# Editing a nanobody against single-stranded DNA-binding protein

The target is a single-stranded DNA-binding protein from Neisseriaceae.

Target sequence: MIDGVLSGKLLLPPKTMYTVRGTEYVIAKMTVYGYANSNLQVENLDGDIIAFDRAVCAELKNKKQGDVFSILGTITPILKKKPSTGQELPLTLYITARKLYDGYVTDQARGKGKIFQVLGC

Starting nanobody, numbered sequentially along the chain: DVQLVESGGGLVQAGGSLRVSCAASGRTSIILYMGWFRQAPGKEREFVAAINVNDGSTYYADSVKGRFTISRDSAKNTVYLQMNSLKPEDTAVYYCAASPPPFPEEVYDEDNVAYWGQGTQVTVSS

Here is the predicted structure of the unmutated complex.
Amino acid sequence: MIDGVLSGKLLLPPKTMYTVRGTEYVIAKMTVYGYANSNLQVENLDGDIIAFDRAVCAELKNKKQGDVFSILGTITPILKKKPSTGQELPLTLYITARKLYDGYVTDQARGKGKIFQVLGC
Amino acid sequence: DVQLVESGGGLVQAGGSLRVSCAASGRTSIILYMGWFRQAPGKEREFVAAINVNDGSTYYADSVKGRFTISRDSAKNTVYLQMNSLKPEDTAVYYCAASPPPFPEEVYDEDNVAYWGQGTQVTVSS
Repeated sequence: MIDGVLSGKLLLPPKTMYTVRGTEYVIAKMTVYGYANSNLQVENLDGDIIAFDRAVCAELKNKKQGDVFSILGTITPILKKKPSTGQELPLTLYITARKLYDGYVTDQARGKGKIFQVLGC
Repeated sequence: DVQLVESGGGLVQAGGSLRVSCAASGRTSIILYMGWFRQAPGKEREFVAAINVNDGSTYYADSVKGRFTISRDSAKNTVYLQMNSLKPEDTAVYYCAASPPPFPEEVYDEDNVAYWGQGTQVTVSS
């Protein structure tokens, strides 16, 4: 179990779902950015997001496809295999979102001379 | 990690019924979808049915719609596939599948399945 902050780009409009008791939750898919600087380039990963918190759901529903934002949450890496060959597929991150931030958190402090902040323009 | 254990496979006459079950154990809280794929000899693994464990929504392949029913016992983390009006072409190994949240349209794609069971043989004889 990993708790942390990820930054990335929303791939599709978020989808609102309801439990059998009528409780709202929101799911979304994002490209999670790998860390990059002049000496290091970490690959992007697919991220599958779920949110249950009412405020987080409201914020996530307001995101549009292509929006860049950050998520504080619990991160579960999932390694999948093709059934026919046993070949490992690319790692996917499953993220239970607890808080959202506008903007990009990797290297932004160094590149923009700012402390960790919302980057809404 | 998540483990899936199927049971209830076997031999049944055409037109008959069979119920297979899949029990999930381990870190099941991350599972949003549970369901079934099947694979006949010489064919690719194909989607059969799935259920969303949070809202109870069900999804079926066209070839089984109206004949098969997927259901869930939330207290036991167990999914059932009731197979009625069985045909020889339903003969296959049936694999339990579990996934965290893809969008519903992705539930049909085996490459989005995070956890597989070992499979249970279903044979429909004439």

All structures and binding changes here are computed rather than measured, and reflect how a predictive model rates each variant's interface.

## Round 1: P101F

Problem: What does P101F, in the binder's CDR3, do to binding?

Solution: The variant is predicted to bind far worse. P101 rests against target I50 and Y94, whereas the phenylalanine variant cannot be placed reliably. This parent may depend on proline's compactness or rigidity. The starting design remains the parent.

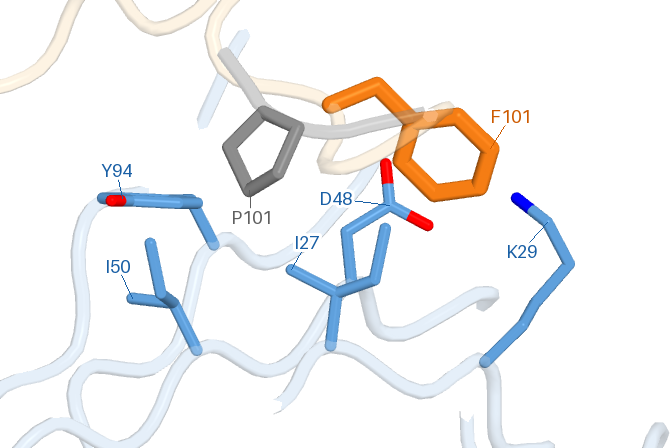
P101F overlaid on the parent's pose, with the old side chain gray, the new one orange, and target I27, K29, D48, I50 and Y94 blue. The close-ups each come from a single predicted structure, whose polar contacts are dashed; the discussion ignores those that don't recur across predictions.

## Round 2: E106F

Problem: E106F trades a CDR3 charge for an aromatic ring. What follows?

Solution: Predicted binding is about the same. A salt bridge to target K29 gives way to a nonpolar contact with target L12, and binder D111 gains a backbone hydrogen bond to target K80. The gains may offset the loss. The edit is not kept.

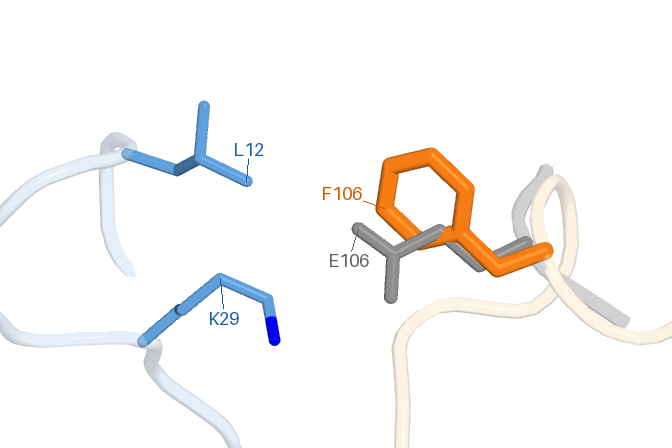
E106F with target L12 and K29.

## Round 3: A114D

Problem: How does the binder respond to A114D, late in CDR3?

Solution: It is predicted to bind worse, and the parent stays. A114 only grazes target I78, L79 and K80, and the variant's placement is uncertain. A carboxylate may be costly to strip of water beside two nonpolar residues, even with a lysine nearby.

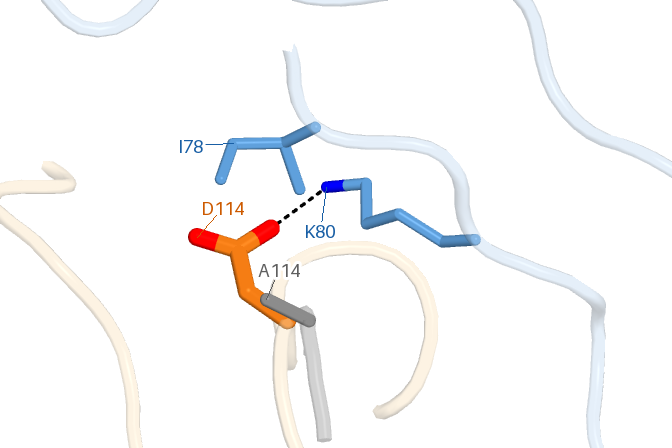
A114D with target I78 and K80.

## Round 4: D55I

Problem: D55I puts a branched, nonpolar side chain in CDR2. How does it fare?

Solution: Much worse binding is predicted. D55 lies against target T19, but with isoleucine no dependable binding arrangement emerges. Bulk so near the backbone may strain the loop or crowd the target. The edit is dropped.

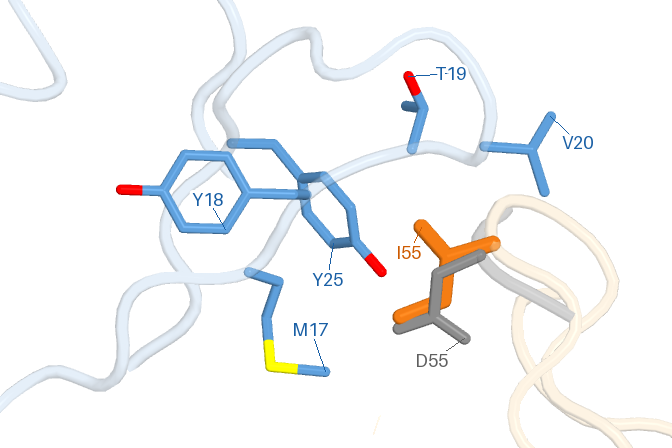
D55I overlaid on the parent's pose, with target M17, Y18, T19, V20 and Y25.

## Round 5: P100E

Problem: What is the effect of P100E in CDR3?

Solution: This variant is predicted to bind far worse and is set aside. P100 nestles against target I78 and Y94, while the glutamate variant has no trustworthy placement. A flexible, charged side chain probably suits this nonpolar patch less well than proline's rigid ring.

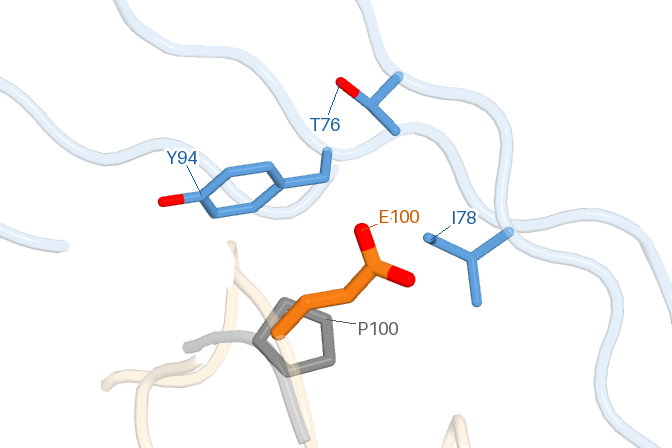
P100E overlaid on the parent's pose, with target T76, I78 and Y94.

## Round 6: P101H

Problem: P101H brings a polar ring into CDR3. Does binding change?

Solution: The design is predicted to bind worse. H101 keeps proline's contacts with target I50 and Y94, adds target D48 and I49, and hydrogen-bonds to the D48 backbone. However, the binder shifts: its R27 leaves target T76, and its I30 moves from target Y94 to T76. The rearrangement may cost more than the new contacts return. The parent stands.

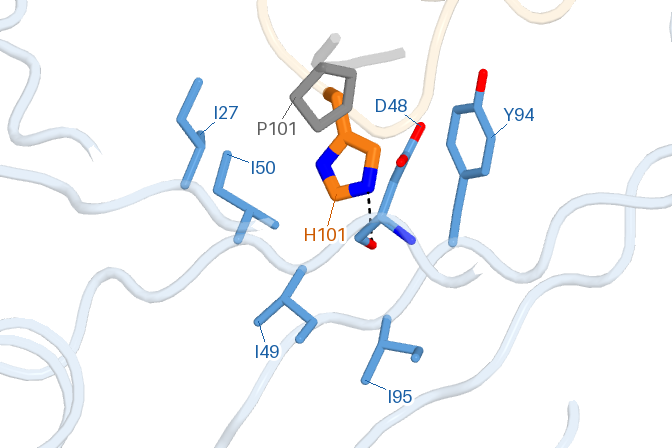
P101H with target I27, D48, I49, I50, Y94 and I95.

## Round 7: E106Y

Problem: What happens with E106Y in CDR3?

Solution: The prediction hardly moves, so E106 stays. Tyrosine lies against target K29 in place of the salt bridge, and several contacts change elsewhere. Together with E106F, this suggests that an aromatic contact can substitute for the charge pair.

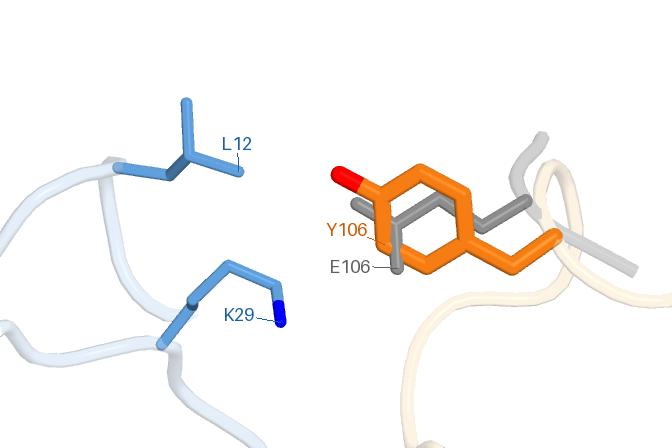
E106Y with target L12 and K29.

## Round 8: N52M

Problem: N52M replaces a CDR2 amide with a flexible thioether. What is the result?

Solution: Binding is predicted to be roughly unchanged. N52 hydrogen-bonds to target Y25, which methionine only brushes. Binder N54 now forms a hydrogen bond to Y25, possibly compensating. The parent keeps N52.

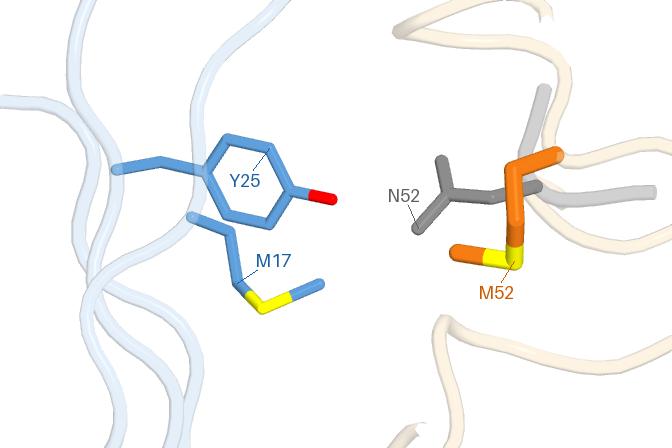
N52M with target M17 and Y25.

## Round 9: D55M

Problem: How does D55M, an unbranched replacement in CDR2, perform?

Solution: It is predicted to bind worse and is discarded. Aspartate's contact with target T19 becomes glancing contact with target M17, Y18, V20 and Y25. In CDR3, E105 gains a salt bridge to target K15, but F103 and P104 lose contacts and E106 nears the like-charged target D48. Methionine seems to add bulk without finding a snug fit.

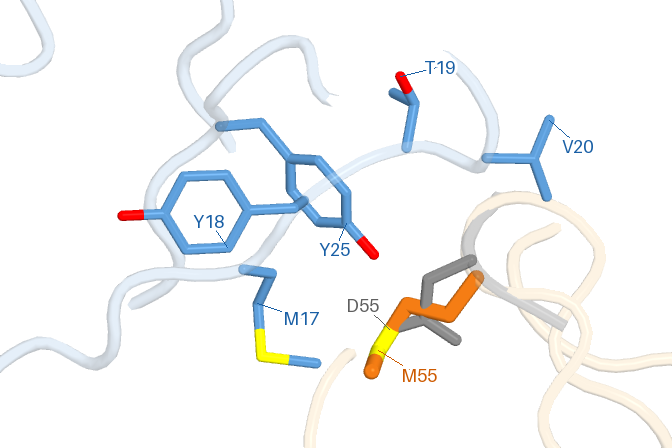
D55M with target M17, Y18, T19, V20 and Y25.

## Round 10: N54D

Problem: N54D adds charge to CDR2 with little change in shape. Does it matter?

Solution: The variant is predicted to bind worse, so N54 stays. Both residues make a backbone-to-backbone hydrogen bond with target V20 and touch target Y25, so the contacts do not explain the drop. A charge beside that aromatic ring may be unfavorable.

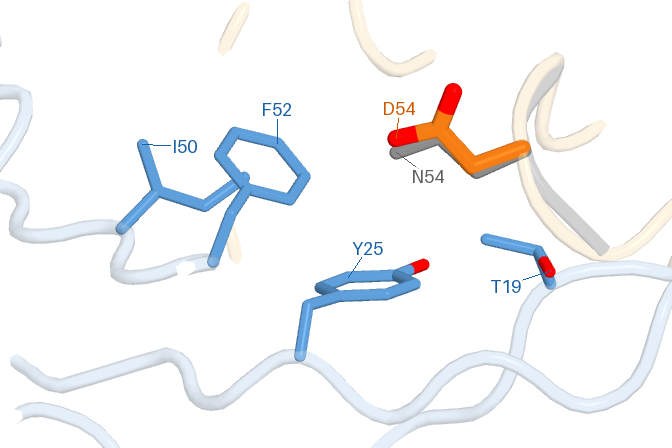
N54D with target T19, Y25, I50 and F52.

## Round 11: D55G

Problem: D55G removes a CDR2 side chain altogether. What does that do?

Solution: The binder is predicted to bind better, and D55G joins the parent. Where aspartate leaned on target T19, glycine just skims target Y18, T19 and V20. Binder R27 also loses its hold on target T76, and binder E106 approaches target D48, so the contacts offer no clear explanation. Since isoleucine and methionine both fare worse than aspartate, the loop may benefit from glycine's small size or backbone freedom.

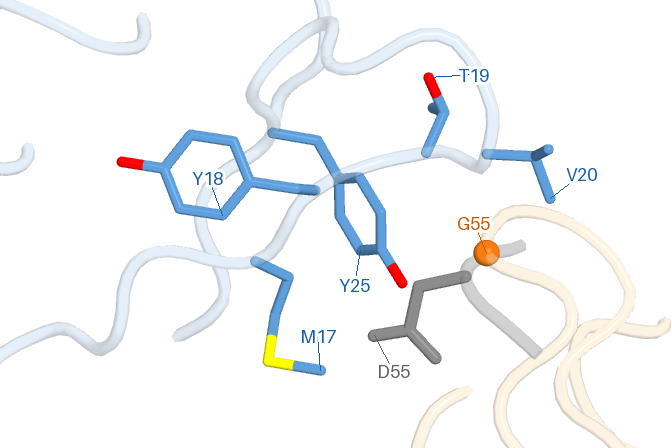
D55G with target M17, Y18, T19, V20 and Y25.

## Round 12: N54L

Problem: With G55 in place, what does the neighboring edit N54L do?

Solution: Better binding is predicted, making D55G/N54L the parent. Leucine retains the backbone hydrogen bond to target V20 and the contact with target Y25, and also reaches target F52. Elsewhere, binder R27 regains its hydrogen bond to target T76, binder L32 meets Y25, and binder E106 moves away from target D48. Set beside N54D, this suggests that the aromatic patch prefers a nonpolar partner.

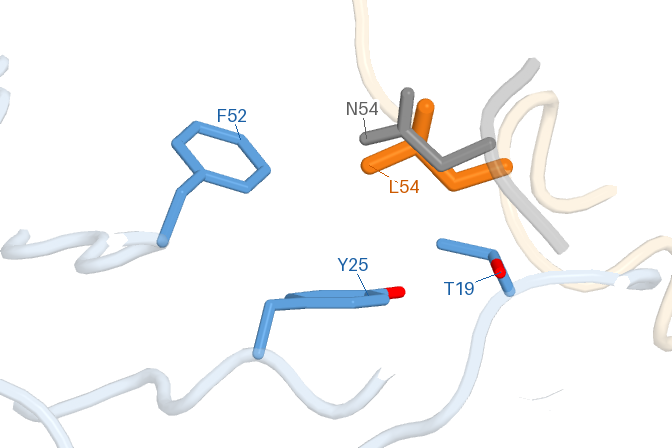
N54L with target T19, Y25 and F52.

## Round 13: E110K

Problem: E110K reverses a CDR3 charge. How does binding respond?

Solution: Little change is predicted, and the edit is left out. Either side chain rests on target P83, probably through its methylene groups. Binder D111 loses its salt bridge to target K82 at no evident net cost.

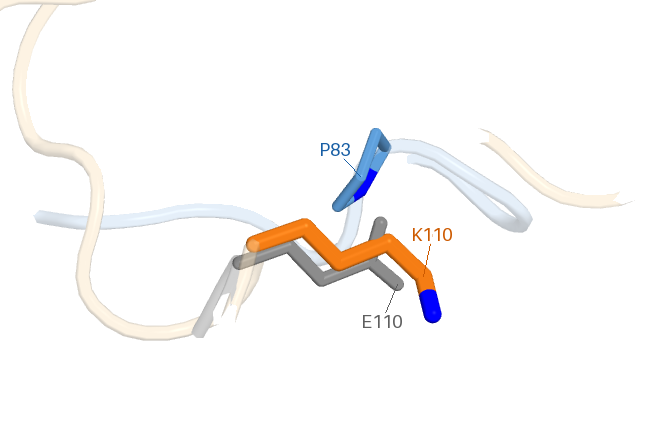
E110K with target P83.

## Round 14: D111E

Problem: What comes of lengthening a CDR3 acid through D111E?

Solution: The variant is predicted to bind about as well as the parent, which stays. Both acids form a salt bridge with target K82 and touch target L89. This target loop apparently accommodates either length.

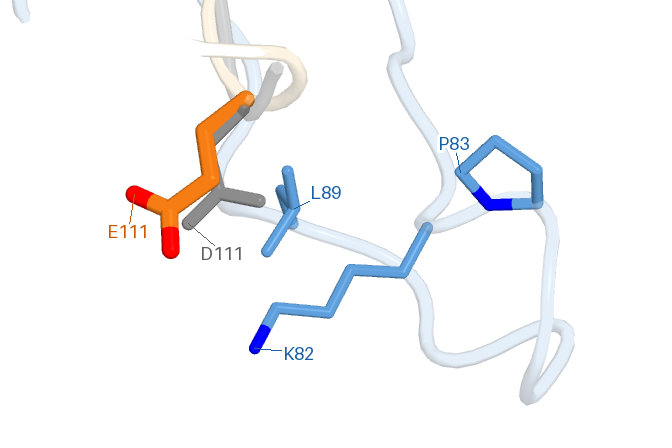
D111E with target K82, P83 and L89.

## Round 15: P101F

Problem: How does the CDR3 edit P101F fare on the D55G/N54L parent?

Solution: Here it is predicted to bind better, and it is kept. In this parent, P101 contacts target Y94 but no longer target I50. Phenylalanine only brushes target D48 and Y94, so the benefit may be indirect: binder L32 now meets I50 and binder A114 meets target I78, although binder P104 loses target K15. The same edit is far worse in round 1, which suggests that the CDR2 edits let the binder settle differently around the ring. Whether one or both are needed is untested.

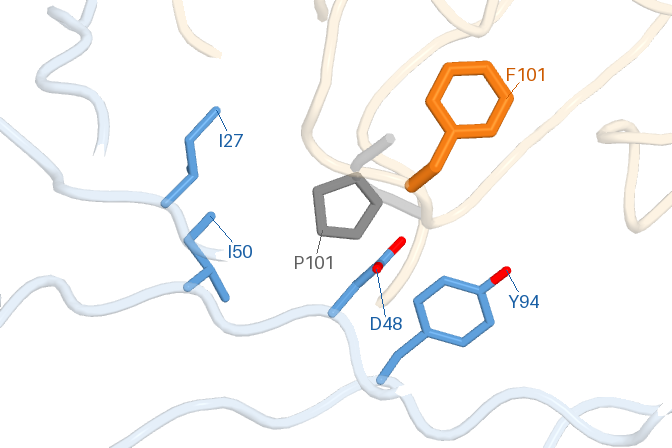
P101F with target I27, D48, I50 and Y94.

## N54L/D55G/P101F

The best design carries N54L/D55G/P101F. It is predicted to bind far better than the start, with a confidently modelled interface.

Final sequence: DVQLVESGGGLVQAGGSLRVSCAASGRTSIILYMGWFRQAPGKEREFVAAINVLGGSTYYADSVKGRFTISRDSAKNTVYLQMNSLKPEDTAVYYCAASPFPFPEEVYDEDNVAYWGQGTQVTVSS

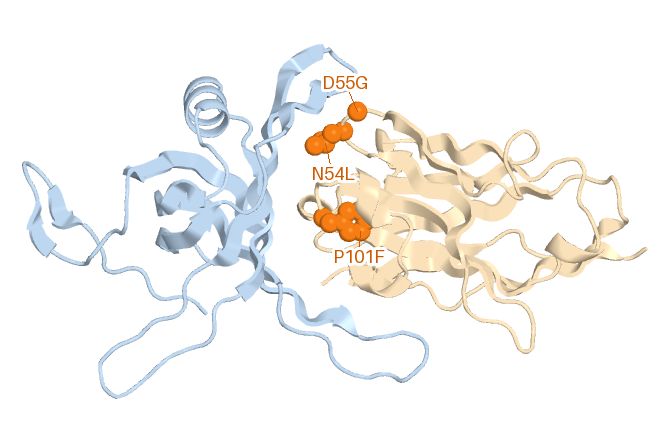
The final complex, with the target pale blue, the binder pale orange, and the side chains changed by N54L/D55G/P101F as orange spheres.

## What this target wants from a binder

The predictions favor a largely nonpolar CDR3 core. Binder P100 sits against target I78 and Y94, with binder A114 and Y115 also on I78. Binder P102, F103 and P104, none of them varied, cover the area around target M17, I27 and K29. In CDR2, the predictions favor a nonpolar side chain at 54, facing target Y25 and F52 while its backbone bonds to target V20, followed by glycine at 55. Phenylalanine at binder 101 is favored only in the design with those CDR2 edits.

The polar contacts tested look more forgiving: binder position 52 accepts methionine, 106 aromatic rings, 110 either charge and 111 either acid. The predictions disfavor acids at binder 54, 100 and 114, bulky nonpolar residues at 55, and phenylalanine or histidine at 101 alongside the original CDR2.